Client: The target is molybdopterin-guanine dinucleotide biosynthesis protein B from Planifilum. The site spans two helices and nearby loops, including the C-terminal tail.

The target sequence is: MLRWIPPVVQVVGYSNSGKTTLICRLIPLLARRGIRVGTLKHHAGALDLDRRGKDTWRHREAGARVVSIAAENQSAVWYREPRRMEELLTHYAGVDVVLAEGFKEADYPKLVVLREKEHAHLLERLTNIRAVVSWFPPDRPFFPWYGIDQVEAVAGEVLSVLRESNGDGFA

My starting nanobody, numbered sequentially along its chain, is: EVQLVESGGGVVQPGGSLRLSCVASRITVGKSWMAWYRQTPGNQRDWLATIKPDGRTNYADSVKGRFTVSRDNAKNTVYLQMNSLRPEDTALYYCRDTLYDYWGQGTLVTVSS

Here is the predicted structure of the unmutated complex.
Amino acid sequence: MLRWIPPVVQVVGYSNSGKTTLICRLIPLLARRGIRVGTLKHHAGALDLDRRGKDTWRHREAGARVVSIAAENQSAVWYREPRRMEELLTHYAGVDVVLAEGFKEADYPKLVVLREKEHAHLLERLTNIRAVVSWFPPDRPFFPWYGIDQVEAVAGEVLSVLRESNGDGFA
Amino acid sequence: EVQLVESGGGVVQPGGSLRLSCVASRITVGKSWMAWYRQTPGNQRDWLATIKPDGRTNYADSVKGRFTVSRDNAKNTVYLQMNSLRPEDTALYYCRDTLYDYWGQGTLVTVSS
Repeated sequence: MLRWIPPVVQVVGYSNSGKTTLICRLIPLLARRGIRVGTLKHHAGALDLDRRGKDTWRHREAGARVVSIAAENQSAVWYREPRRMEELLTHYAGVDVVLAEGFKEADYPKLVVLREKEHAHLLERLTNIRAVVSWFPPDRPFFPWYGIDQVEAVAGEVLSVLRESNGDGFA
Repeated sequence: EVQLVESGGGVVQPGGSLRLSCVASRITVGKSWMAWYRQTPGNQRDWLATIKPDGRTNYADSVKGRFTVSRDNAKNTVYLQMNSLRPEDTALYYCRDTLYDYWGQGTLVTVSS
């Protein structure tokens, strides 16, 4: 019952580090293995994805706390109030893994993307780091390290998380 | 070392059926993400179907409704039931533990008149 959330792998890094590009490249590699991928992105600050004047926008402005739309080719749900990461993850029962962009304070397994050597201090502040993905070679990595173009190898770290979630990762 | 051994390939008429088997050793099929792939000359191996440890299955659109993946955990064996076969299903079929990159040697299926 409480385990309807699929495994989560976070992709963490500073703005413009390449997180979105890496996620977009990982998805087809995982799909070719029959692995269905969901994504979730942390956005700092206010965001308005719905357009002023649309029926759904009007519902929200009138006070609806949750607004949904079902179209021929897609569906969307908007929450008027912020939702915690864990609550949003309950919508992902239909996928095999969630790639979460950001959420630095969460404790899921992380791929840390570094564009510049000066950003490496981020590694000291994060928990549950599985690998570093960087635009530069690190000097002496304590973690598995991959270049930004070694996407197949990075996908291997996602597979490792899935293996552990099946209970075959023994220690 | 892990071994995956496919069998059951052969020649069939269009519209026919075949059942492929994949016998595993040194891994437990019921605890693994077992998948079937196929490969035509000059192309990458294409994913077809997966059965996960919890028994859930999913299928590529090209075979959904015609192919069924199943397993027998007591025999440590995965099956692919292929119905309504078409000439474009002609390929070398592989079994895989998709989370560990273990592959079988393949079994050839030819659908021809």

How do they meet?

Consultant: Every structure and binding outcome here is predicted, and none is measured. The binder's W33, in CDR1, rests against target I35, D96, L162 and N166, while framework Y37 and W47 meet target R32 to G34. In CDR2, K52 pairs with target D96, and N58 reaches target G34 and R36. CDR3 runs across target R33, L162, R163 and D168. This design is the current lead.

Client: Does the N58T, L99E mutant gain or lose affinity relative to it?

Consultant: It is predicted to lose a great deal. In the lead, N58 hydrogen-bonds to the backbone of target G34, and L99 lies against target L162 and R163. The mutant has no reliable pose. A charged glutamate may suit that greasy patch poorly, but the two mutations cannot be separated.

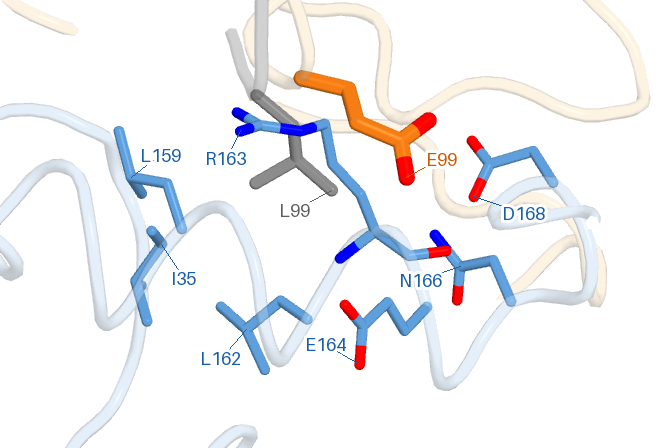
L99E overlaid on the lead's pose near target L162 and R163, with the old side chain gray, the new one orange and target residues blue. Each close-up shows one of several predicted models, with close polar atoms joined by dashes; the text counts only contacts that most of the models share.

Client: Would the T50D, L99Y mutant outcompete the current lead?

Consultant: Plausibly not; the predictions look evenly matched, so the lead stays. Binder T50 only grazes the target, whereas D50 forms a salt bridge with target R36. Y99 keeps leucine's packing partners and hydrogen-bonds to target N166. The binder shifts, gaining CDR1 contacts with target G169 and F170 but losing its W47 packing, so gains and losses may cancel.

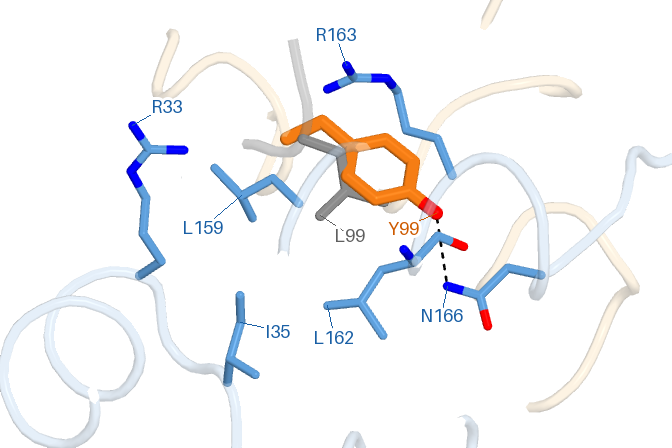
L99Y among target R33, L162, R163 and N166.

Client: Is the W33L, T50Y mutant a tighter or a looser binder?

Consultant: Far looser, by prediction, with no dependable placement. Leucine probably cannot cover the surface that binder W33 does, and its side chain cannot hydrogen-bond to target N166. Tyrosine also adds bulk where binder T50 skims target R33 and G34. Either mutation could be responsible.

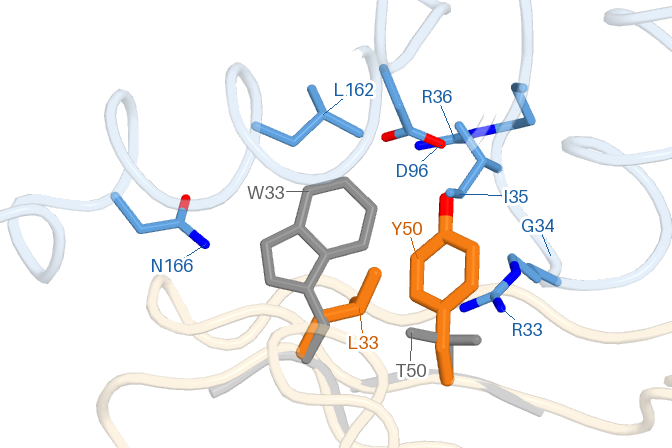
W33L and T50Y overlaid on the lead's pose near target R33, I35, D96 and N166.

Client: Does N58M with L99Q gain or lose affinity?

Consultant: It is expected to lose heavily, and its pose is uncertain. Methionine lacks the amide that binder N58 offers the backbone of target G34, while glutamine puts a polar group where L99 meets target L162. The pair may therefore spoil both a hydrogen bond and a hydrophobic contact.

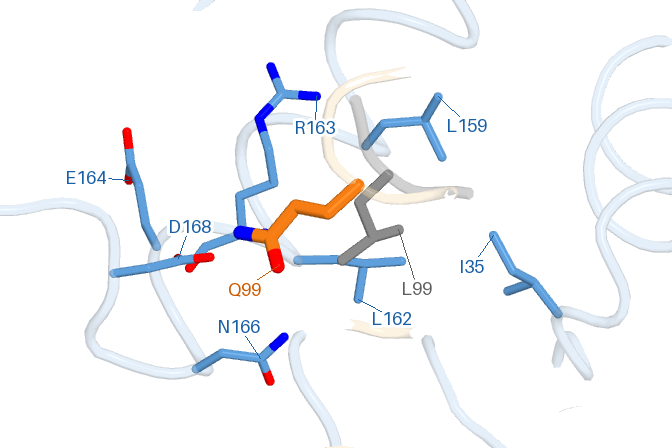
L99Q overlaid on the lead's pose beside target L159, L162 and R163.

Client: Would Y100P with D101S outcompete the current lead?

Consultant: No, it is predicted to lose by a wide margin. Binder Y100 leans on target R163 and hydrogen-bonds to target D168, while D101 forms a salt bridge with target R33. No convincing pose emerges for the mutant. The aromatic ring and the charge are both gone, and proline may also distort CDR3.

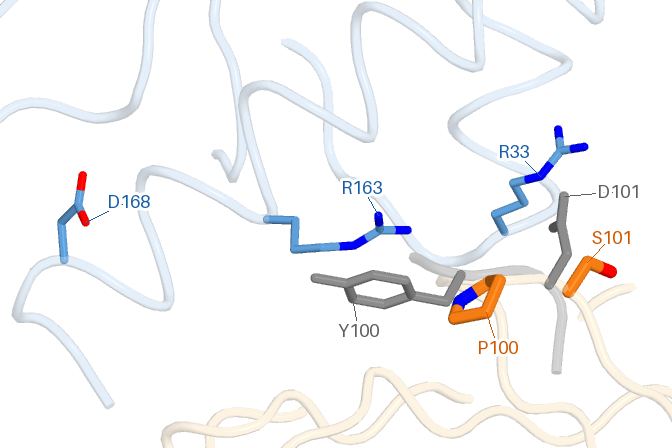
Y100P and D101S with target R33, R163 and D168.

Client: Is the N58S, L99V mutant tighter or looser?

Consultant: Looser, as modelled. S58 keeps the hydrogen bond to target G34 but gives up the packing on target R36. V99 touches target L159 and R163, losing L162 and the backbone hydrogen bond to R163. The shorter side chains seem to fill the site less well, despite new contacts elsewhere with target R32 and R33.

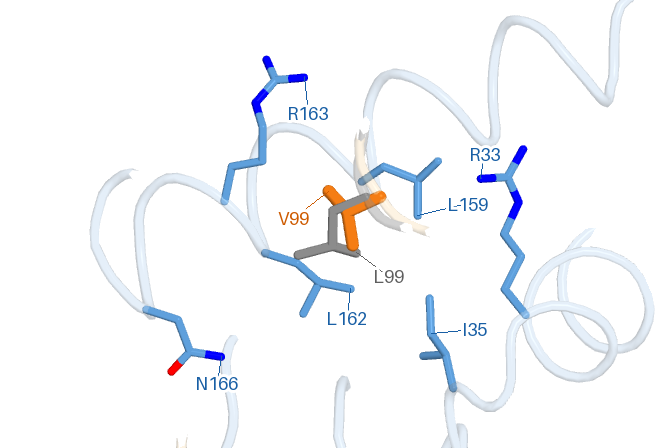
L99V beside target L159, L162 and R163.

Client: Does affinity rise or fall with L99Y and Y100F?

Consultant: Predicted affinity falls sharply, and the mutant cannot be placed reliably. F100 lacks the hydroxyl for bonding to target D168, and Y99 puts a larger ring against target L162 and R163. Since L99Y is tolerated alongside T50D, its effect may depend on the accompanying mutation.

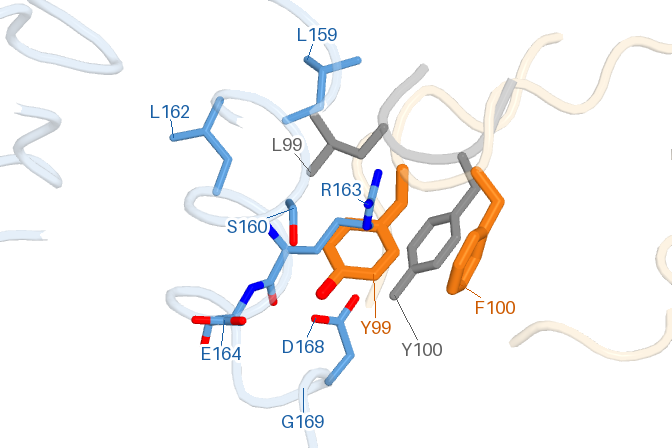
L99Y and Y100F overlaid on the lead's pose near target L162, R163 and D168.

Client: Would the W33Q, K52N mutant beat the current lead to the target?

Consultant: No, it is expected to fall far behind, with no settled pose. It gives up both the broad ring over target I35 and L162 and the positive charge that pairs with target D96. Both mutants that replace binder W33 fare badly, which suggests the ring matters, though neither changes it alone.

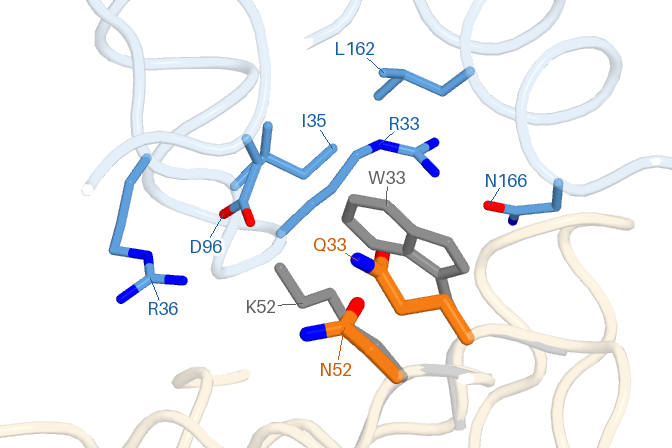
W33Q and K52N overlaid on the lead's pose near target I35, R36, D96 and L162.

Client: Is T98V with Y100F tighter or looser?

Consultant: Tighter, by prediction, and it becomes the current lead. V98 keeps the backbone hydrogen bond to target R33 and now also packs against that residue, plausibly because a methyl suits arginine's hydrocarbon stem better than a hydroxyl does. F100 stays on target R163 without the hydrogen bond to D168. Elsewhere, binder W47 gains packing on target R32, and binder T50 and T57 gain hydrogen bonds to target R33 and R36 respectively. The credit belongs to the pair.

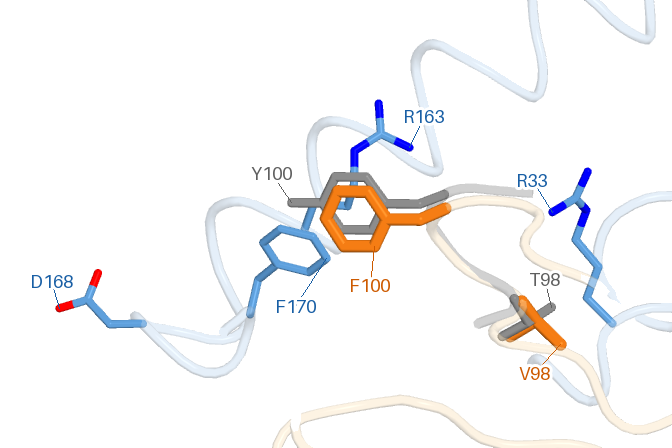
T98V and Y100F with target R33, R163 and D168.

Client: Does adding R96V and F100V to this lead gain or lose affinity?

Consultant: It loses affinity in the prediction. V96 removes a positive charge from beside target R33, which sounds helpful, but makes no lasting contact. V100 still touches target R163, presumably with less surface than the ring. The hydrogen bonds from binder T50 and T57 also disappear, so any relief of repulsion seems outweighed.

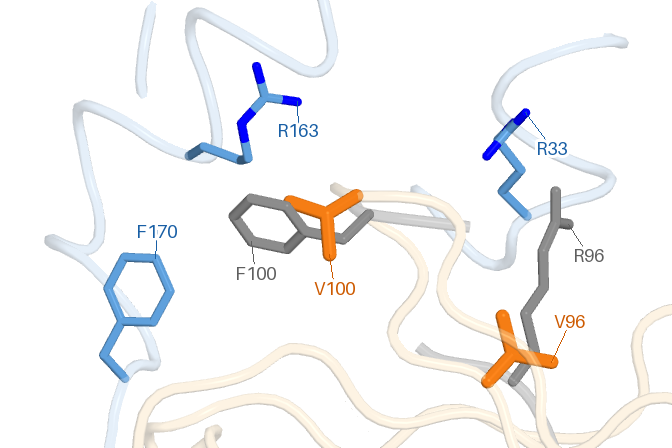
R96V and F100V with target R33, R163 and F170.

Client: Would N58Y with D101S outcompete the current lead?

Consultant: No, it is predicted to lose. Y58 still rests on target R36 but lacks asparagine's hydrogen bonds to target G34 and R36. S101 only brushes target R33, where aspartate makes a salt bridge. The binder shifts and its contacts with target R32 go, suggesting that these polar links help position it.

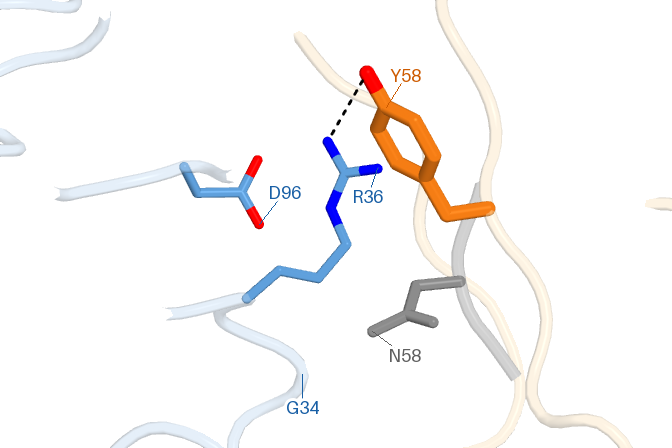
N58Y near target G34, R36 and D96.

Client: Is the S32N, V98I mutant tighter or looser?

Consultant: Looser, as computed. Binder N32 reaches target G169, where serine has no stable contact, and I98 adds target I35 while keeping its hold on R33. However, binder W47 leaves target R32, and T50 loses its hydrogen bond to target R33. The extra bulk may disturb the neighbouring fit.

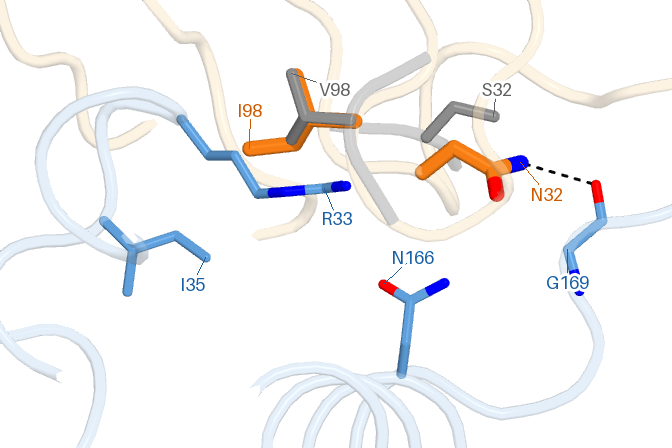
S32N and V98I with target R33, I35, N166 and G169.

Client: Does D54G with T57W gain or lose affinity?

Consultant: It gains predicted affinity and becomes the current lead. Neither aspartate nor glycine at binder position 54 holds the target, and W57 only grazes target R36, where T57 makes a backbone hydrogen bond. Binder K52 gains a hydrogen bond to the backbone of target G34, while binder R56 loses one to target A93. These contacts do not explain the gain; CDR2 may simply settle differently.

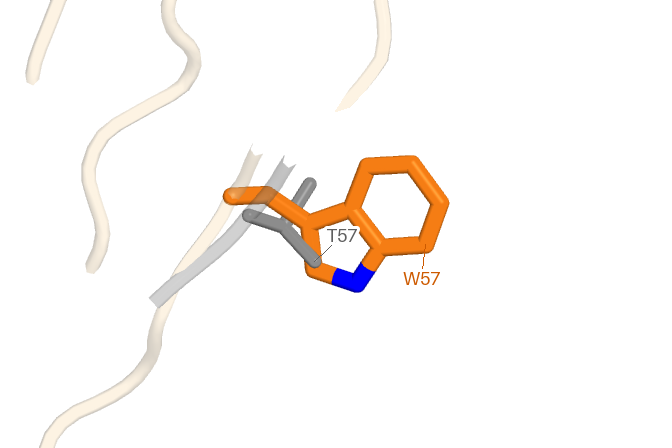
T57W, with no target residue near enough to be drawn.

Client: Would I27V with L99F outcompete that lead?

Consultant: No, it is expected to lose badly. V27 gives up only a glancing contact with target G169. F99 adds packing on target L159 but loses the backbone hydrogen bond to target R163. The pose shifts, and binder Y37, T50 and K52 all lose hydrogen bonds to the target backbone. The ring may push the binder out of register, though its effect is not isolated.

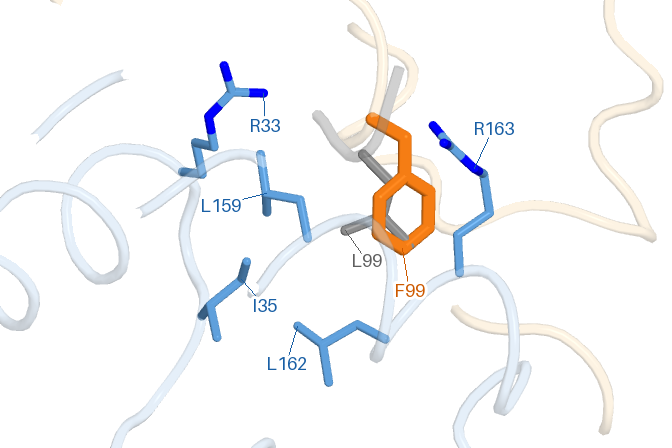
L99F among target I35, L159, L162 and R163.

Client: Is the R96Q, D101Q mutant tighter or looser?

Consultant: Looser, in the prediction. Q96 removes the like charge near target R33, but Q101 trades the salt bridge to that arginine for packing on target L159. Binder V98 also loses its backbone hydrogen bond to target R33. Every mutant lacking D101 falls behind, which points to a role for its negative charge.

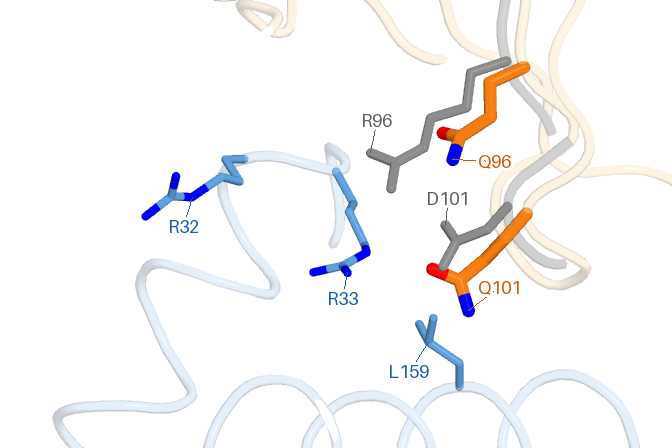
R96Q and D101Q with target R32, R33 and L159.

Client: Does V98R with L99I gain or lose affinity?

Consultant: The predicted loss is large, with no trustworthy pose. Binder V98 lies against target R33, so an arginine there would probably bring crowding and repulsion. Isoleucine branches closer to the backbone than leucine and may also fit target L162 and R163 less well.

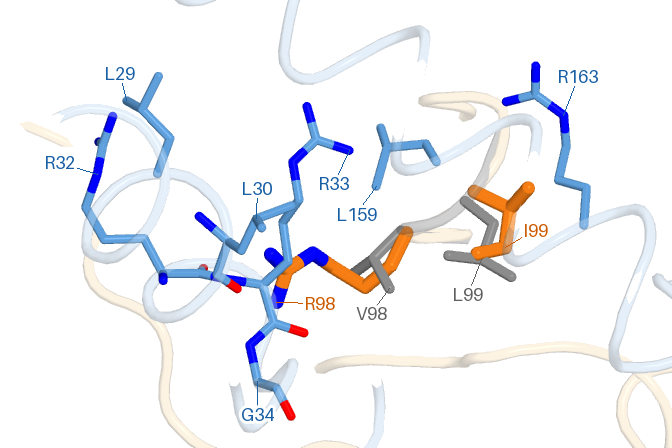
V98R and L99I overlaid on the lead's pose near target R32, R33, L159 and R163.

Client: Which design comes out best overall?

Consultant: The one carrying D54G, T57W, T98V and Y100F. It is predicted to bind far better than the start, with a confidently modelled interface.

Its sequence is: EVQLVESGGGVVQPGGSLRLSCVASRITVGKSWMAWYRQTPGNQRDWLATIKPGGRWNYADSVKGRFTVSRDNAKNTVYLQMNSLRPEDTALYYCRDVLFDYWGQGTLVTVSS

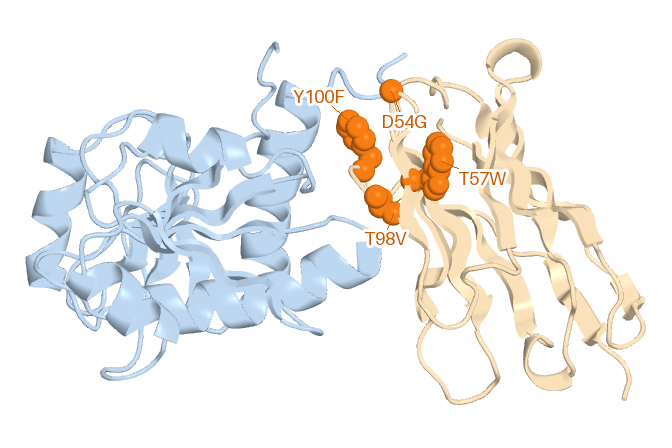
The final complex, with the target pale blue, the binder pale orange and the side chains that differ from the start as orange spheres.

Client: What does this target want from a binder?

Consultant: The predictions favor hydrophobic packing beside well-placed polar links, though paired mutations leave each position's role an inference. They favor a broad aromatic, W33, over target I35 and L162. In CDR3 they favor a compact V98 and an acidic D101 at target R33, leucine at 99 on target L162 and R163, and an aromatic ring at 100, whose hydroxyl appears dispensable.

They also favor keeping the target backbone from R32 to G34 hydrogen-bonded by binder Y37, T50, K52 and N58, with W47 packed alongside and basic K52 and R56 facing target D96. Binder G54 and W57 are favored together, for unclear reasons.

They argue against shrinking binder W33, replacing N58, neutralizing D101, enlarging V98, or putting glutamate or glutamine at 99. Even hydrophobic replacements for L99 bring no predicted gain in these pairings, and new contacts tend not to pay when they loosen the hold on target R32 to G34.